# Fitting a helical minibinder to bat CEACAM1

How does a binder cover a small nonpolar patch without stranding the polar groups around it? That is the problem at this site on carcinoembryonic antigen-related cell adhesion molecule 1 (CEACAM1) from Myotis davidii, where valine, leucine and proline side chains lie among amides and charges. The binder is a helical miniprotein of 74 residues.

Target sequence: MGNVLSVVCTAELPKPSVTSNNSLPEEHKDPVVLTCEPQTHDTTYLWLINSQSIMNSARLQLSKDNRTLTLLPVTRNDTGPYECETRNPVSAGRSDPFTLNVVCE

Starting binder: DDDEEREAEELIESLPDSARRQGRFIFNIVRNIIRDAREKYKGKDGEEEVRRLAREFFSVLRNYLRRRLRRAKQ

A model of the two together, with the target as the first chain:
Amino acid sequence: MGNVLSVVCTAELPKPSVTSNNSLPEEHKDPVVLTCEPQTHDTTYLWLINSQSIMNSARLQLSKDNRTLTLLPVTRNDTGPYECETRNPVSAGRSDPFTLNVVCE
Amino acid sequence: DDDEEREAEELIESLPDSARRQGRFIFNIVRNIIRDAREKYKGKDGEEEVRRLAREFFSVLRNYLRRRLRRAKQ
């Protein structure tokens, strides 16, 4: 790289993973934040629940960059499976499915 | 309108280090969600709905933080 600032090679994306801030959230009580990791340059993010893309609702809130999905609060219908997809100009990645273990009463 | 947000923020300050960091993470996400919604509906129909959602979201958060604080004191 003769000029690091003027040449940016877009790298192939790593396989993303879904992480949760809470492994055993209580239904109707606990919020949950799911995160598509890692954060990478020039990347768009997309979430799937049961293989369907999602949109914001009163309880399901995507961050502005779509990298986090927040459940406010979690319910038993929110177990998943969840997947996130990542895309940059040269590649795409897809996480393994992630299942939340919701504690029900 | 801001009571639940203030209470949540105060509870976060009372948490031990790792729980405080986790609480701040969620709080900042919720605050950003509400800020973005407020900007979108500023001076429009739906402003009252955003106020209701803010109260609801921060109430969920406050109750969660209270439970975390009780566990930390045990």

All structures and binding outcomes here come from computation, and none has been measured. Each round mutates the incumbent, meaning the best design so far, and is judged against it.

## Round 1

Problem: Binder I26, in helix 2, rests on target P31 and V33. Is I26P a good idea or a bad idea for binding?

Solution: A bad idea; predicted binding drops, and I26 stays. The variant has no reliable pose. Proline lacks the backbone NH that a helix uses, so it probably distorts this contact helix.

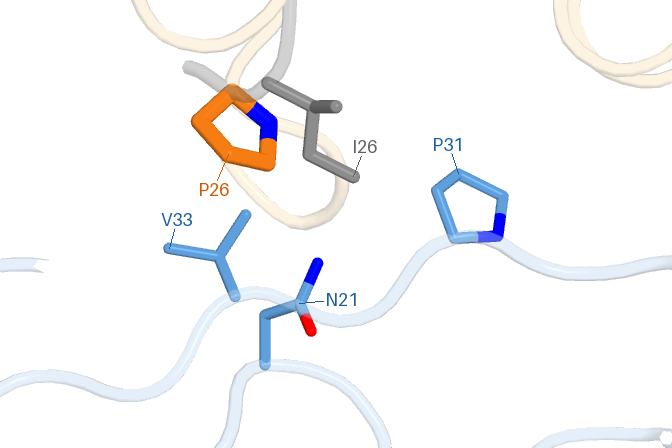
I26P is shown with the old side chain gray, the new one orange, and target N21, P31 and V33 blue. Dashes in these pictures mark polar contacts in a single prediction; only those that persist from model to model count as bonds in the text.

## Round 2

Problem: Binder I29, also in helix 2, touches target V33. Would the I29T variant lose grip on the target?

Solution: Yes, its modelled grip loosens, so I29 is kept. No trustworthy complex emerges, but a smaller side chain bearing a hydroxyl is plausibly a poor partner for nonpolar valine.

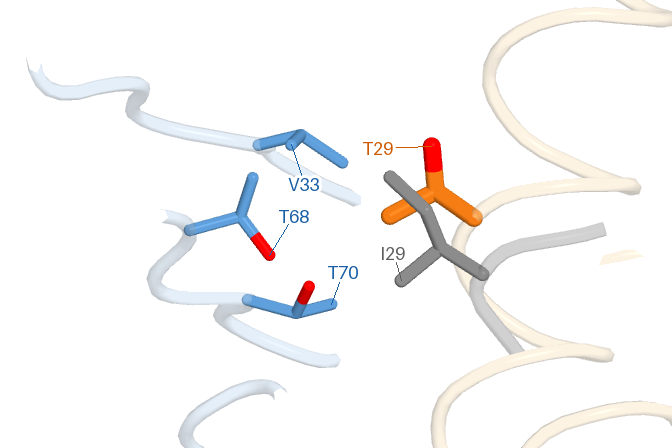
I29T is shown with target V33, T68 and T70.

## Round 3

Problem: Binder I29 meets target V33. In helix 3, L53 grazes target A58, F57 covers target A58, Q61 and L72, and Y64 lies on target D30 and P31. Would I29N+L53A+F57Y+Y64F count as affinity maturation?

Solution: No, it erodes predicted affinity, and the incumbent stands. The pose is uncertain. Polar asparagine at position 29 may repeat threonine's difficulty, but this round cannot assign blame to any one mutation.

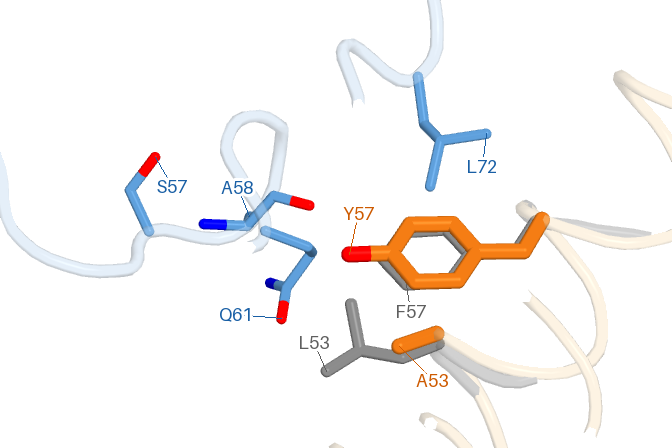
F57Y and L53A are overlaid on the earlier design's pose, with target S57, A58, Q61 and L72.

## Round 4

Problem: Along binder helix 3, L53 and L61 brush target A58 and P31 respectively, V60 meets target P73, and Y64 covers target D30 and P31. Would one anticipate L53R+V60Y+L61I+Y64Q binding less well than the incumbent?

Solution: Yes, weaker binding is predicted, and the set is dropped. The variant cannot be placed with confidence. Tyrosine may be too bulky at position 60, though the accompanying mutations leave that a guess.

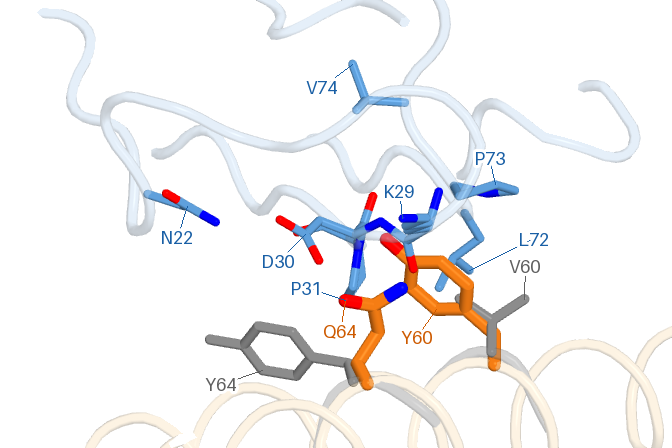
V60Y and Y64Q are overlaid on the earlier design's pose, with target residues including D30, P31 and P73.

## Round 5

Problem: Binder F57, in helix 3, sits against target A58, Q61 and L72. How would F57Y alone change engagement with the target?

Solution: It greatly strengthens predicted engagement, and the variant becomes the incumbent. Y57 keeps that packing and adds hydrogen bonds to the backbone of target A58 and to target Q61. The likely advantage is a hydroxyl that finds polar partners while the ring still covers nonpolar surface. In round 3, the other mutations apparently mask this benefit.

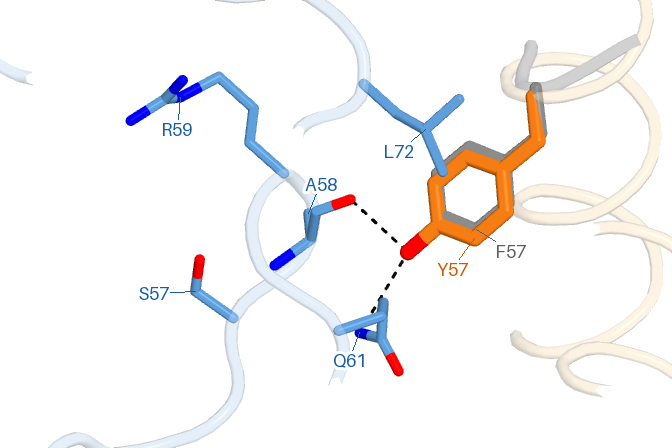
F57Y is shown with target S57, A58, R59, Q61 and L72.

## Round 6

Problem: Binder K42 lies in a loop and has no lasting contact with the target. Is K42S a good idea or a bad one?

Solution: Neither, really. Predicted binding holds steady, and K42 stays. Serine finds no partner either, so this charge seems to matter little.

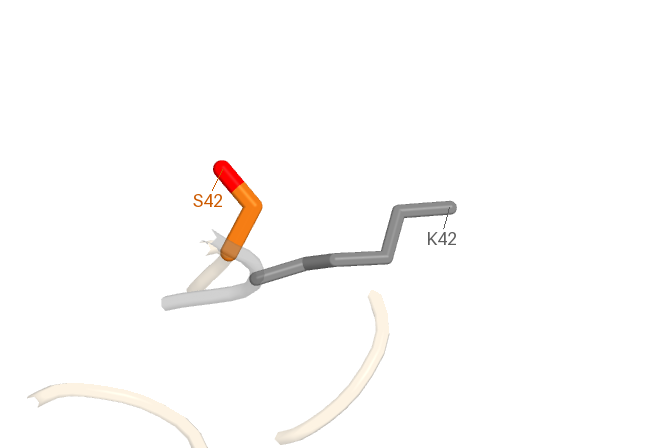
K42S is shown, with no target residue near enough to draw.

## Round 7

Problem: Binder S14, in helix 1, is off the interface. Would S14Q loosen the binder's grip?

Solution: No, the computed grip stays about the same, and S14 is retained. The longer glutamine still makes no stable contact with the target.

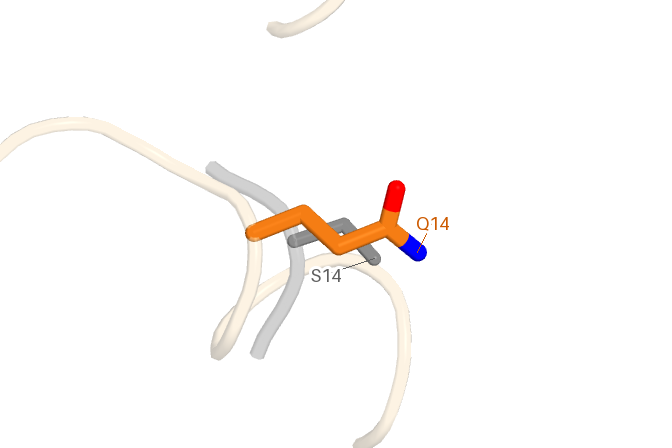
S14Q is shown, with no target residue in drawing range.

## Round 8

Problem: In binder helix 2, I26 touches target P31 and V33, I29 touches target V33, and D36 touches target K64. In helix 3, V60 meets target P73. Would I26Y+I29N+D36E+V60D mature affinity?

Solution: No, predicted affinity erodes sharply, and none of these mutations is kept. There is no dependable pose to inspect. Swapping aliphatic contacts for a bulky ring, an amide and a charge probably spoils the nonpolar fit, but individual effects cannot be separated.

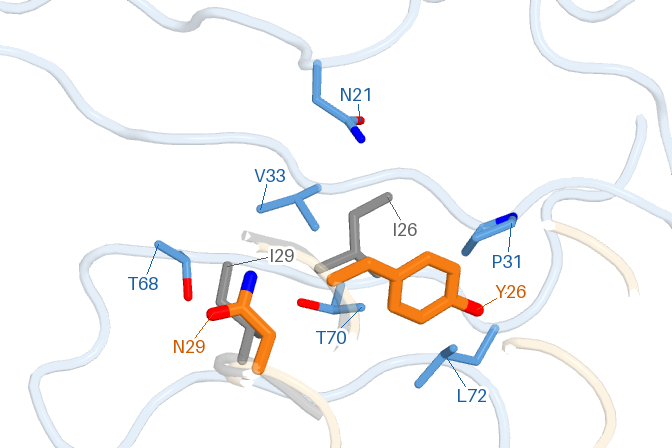
I26Y and I29N are overlaid on the earlier design's pose, with target residues including P31, V33 and T70.

## Round 9

Problem: In the incumbent, L53 of helix 3 leans on target A58. Would one expect L53R alone to bind less well?

Solution: No; better binding is predicted, and R53 is carried forward. Arginine also leans on target A58, so the contacts do not explain the gain. Perhaps its flexible stem preserves packing while its charged tip suits the surrounding water.

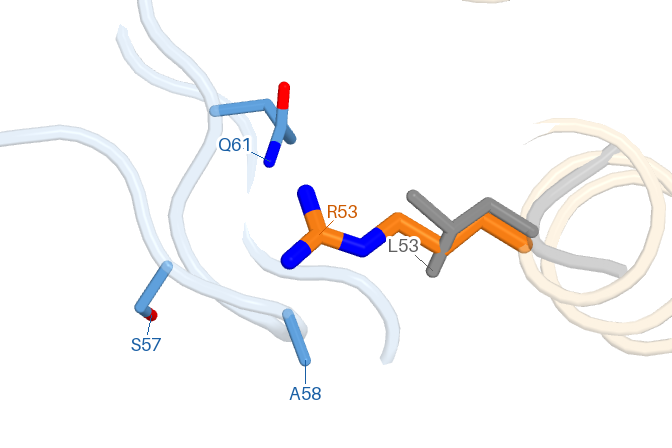
L53R is shown with target S57, A58 and Q61.

## Round 10

Problem: Binder R53 now lies against target A58. How would R53I change engagement?

Solution: It weakens predicted engagement severely, so R53 remains. No credible pose results. Unlike leucine and arginine, isoleucine branches right beside the backbone, which may fit this helical position poorly.

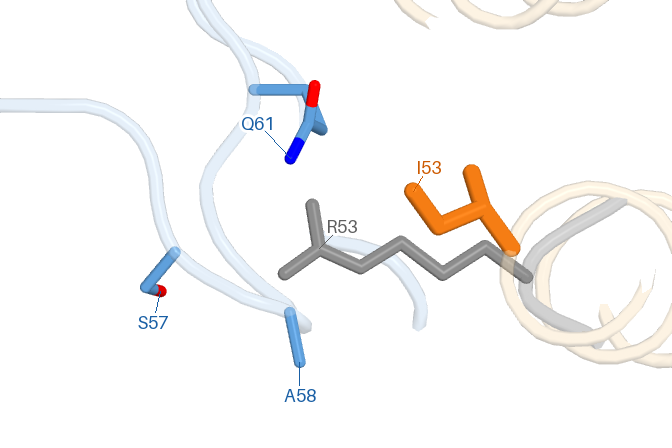
R53I is overlaid on the earlier design's pose, with target S57, A58 and Q61.

## Round 11

Problem: Binder S18, early in helix 2, has no regular partner on the target. Is S18E a good idea or a bad idea?

Solution: Neither; modelled binding is about level, and S18 stays. Glutamate also remains unengaged, which probably explains the indifference.

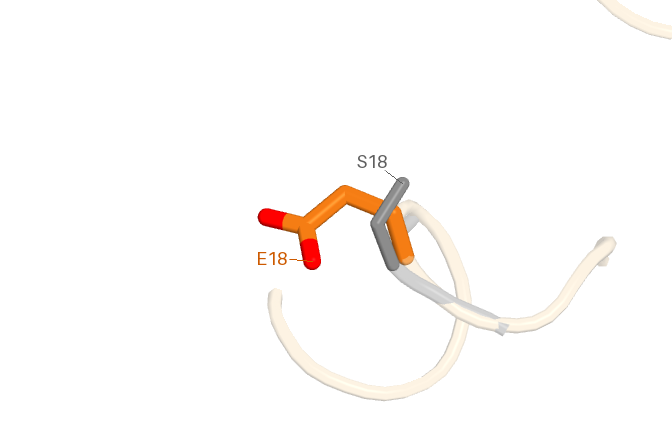
S18E is shown, with no target residue close enough to appear.

## Round 12

Problem: Binder D17 in helix 2 and E48 in helix 3 make no persistent target contact. I29 touches target V33, and Y64 covers target D30 and P31. Would D17P+I29V+E48R+Y64S lose grip?

Solution: No, its predicted grip tightens, and the whole set joins the incumbent. V29 still touches target V33, while S64 hydrogen-bonds to target D30. Binder Q22 and F25 now meet target N21, with Q22 also hydrogen-bonding to its backbone. Meanwhile, binder V30 leaves target L72 and binder L61 leaves target P31.

The binder may be settling differently, and no single mutation can take the credit. Valine is shaped much like threonine, so its acceptance here hints that polarity is the trouble in round 2.

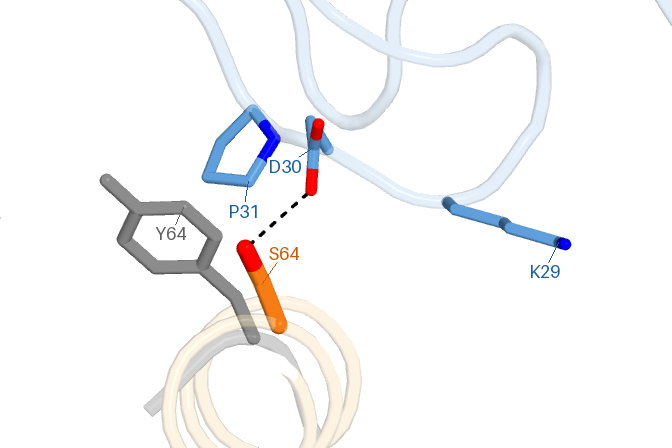
Y64S is shown with target K29, D30 and P31.

## Round 13

Problem: Binder E13, in helix 1, does not steadily touch the target. Would E13A be an affinity-maturing change?

Solution: No, computed affinity stays essentially flat, and E13 is kept. A13 is also off the interface. Binder V29 picks up target T70, Q22 lets go of target N21, and Y57 loses its hydrogen bond to target Q61. These shifts may offset one another, or may each matter little.

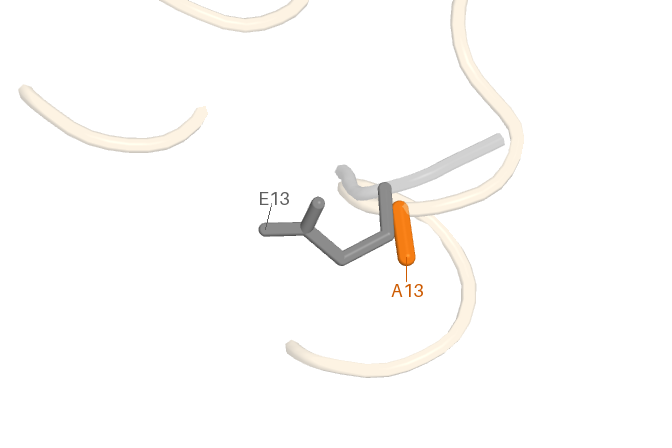
E13A is shown, with no target residue near enough to include.

## Round 14

Problem: Binder F58 follows Y57 in helix 3 but has no stable target contact. Would one anticipate weaker binding from F58Y?

Solution: No, comparable binding is predicted, and F58 stays. Y58 gains no target partner, and binder Q22 stops packing against target N21. Compared with round 5, this suggests that an added hydroxyl helps only where it has something to reach.

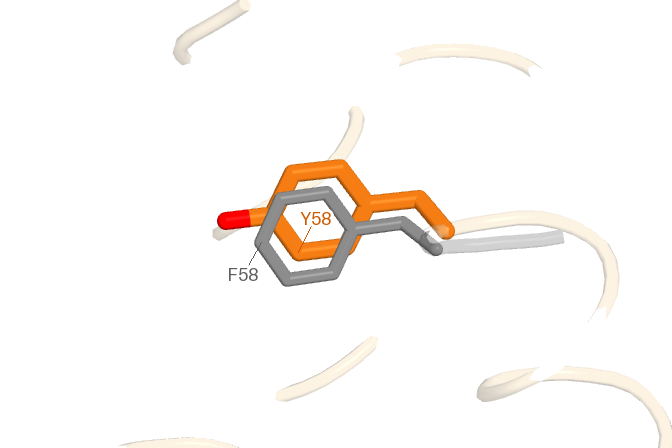
F58Y is shown, with the target too distant to draw.

## Round 15

Problem: Binder F25, in helix 2, spans target N21 and V33. How would F25M change engagement?

Solution: It weakens modelled engagement, so F25 is retained. Methionine reaches target V33 but not N21, and binder V60 loses its contact with target P31. A broad, rigid ring probably covers this surface better than a flexible chain.

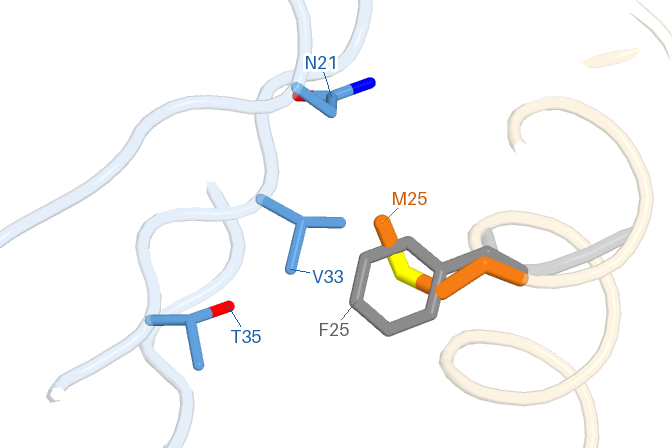
F25M is shown with target N21, V33 and T35.

## Round 16

Problem: Binder D36, in helix 2, rests against target K64. Is D36V a good idea or a bad idea for binding?

Solution: A bad idea; predicted binding drops steeply, and D36 stays. Valine still touches target K64, but binder F25 loses target N21, R53 loses target A58, and Y57 loses its hydrogen bond to target Q61. A negative charge near the lysine may help position the binder, although no salt bridge is modelled there.

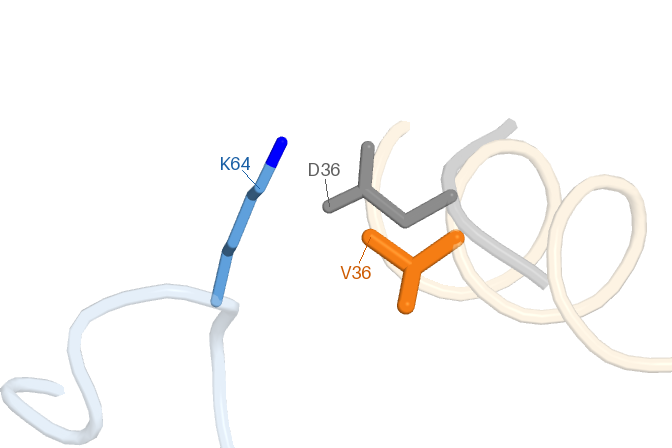
D36V is shown with target K64.

## The overall best design

The best design carries D17P+I29V+E48R+L53R+F57Y+Y64S, from rounds 5, 9 and 12, and is predicted to bind far better than the start.

Final binder: DDDEEREAEELIESLPPSARRQGRFIFNVVRNIIRDAREKYKGKDGEREVRRRAREYFSVLRNSLRRRLRRAKQ

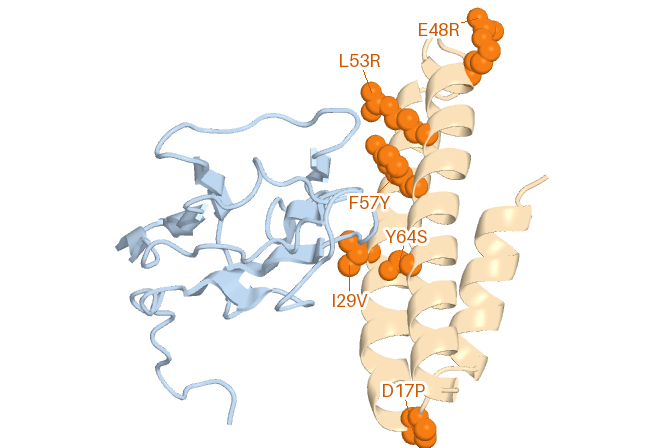
The whole final complex is shown with the target pale blue, the binder pale orange, and side chains that differ from the start as orange spheres.

## What this target wants

The predictions favor a nonpolar center over target P31, V33 and P73, with an aromatic ring at binder position 25 and aliphatic side chains at 26, 29 and 60. Binder I33 extends the packing to target Q61 and T70. The clearest single gain comes from tyrosine at binder position 57, which combines packing with hydrogen bonds around target A58 and Q61.

Around that center, they favor arginine at binder position 53 and aspartate at 36. The best design also pairs binder S64 with target D30 through a hydrogen bond, though that mutation is only tested in company. Binder R67 and R71 form salt bridges with target D30 and E26 respectively, but neither is varied, so their importance is inferred from the structure alone.

On the binder, the predictions argue against proline at 26, polar residues at 29, methionine at 25, isoleucine at 53 and valine at 36, and less certainly against bulk or charge at 60. Single mutations away from the interface change little. What they favor overall is keeping the nonpolar contacts intact and placing polar groups where the target or water can satisfy them.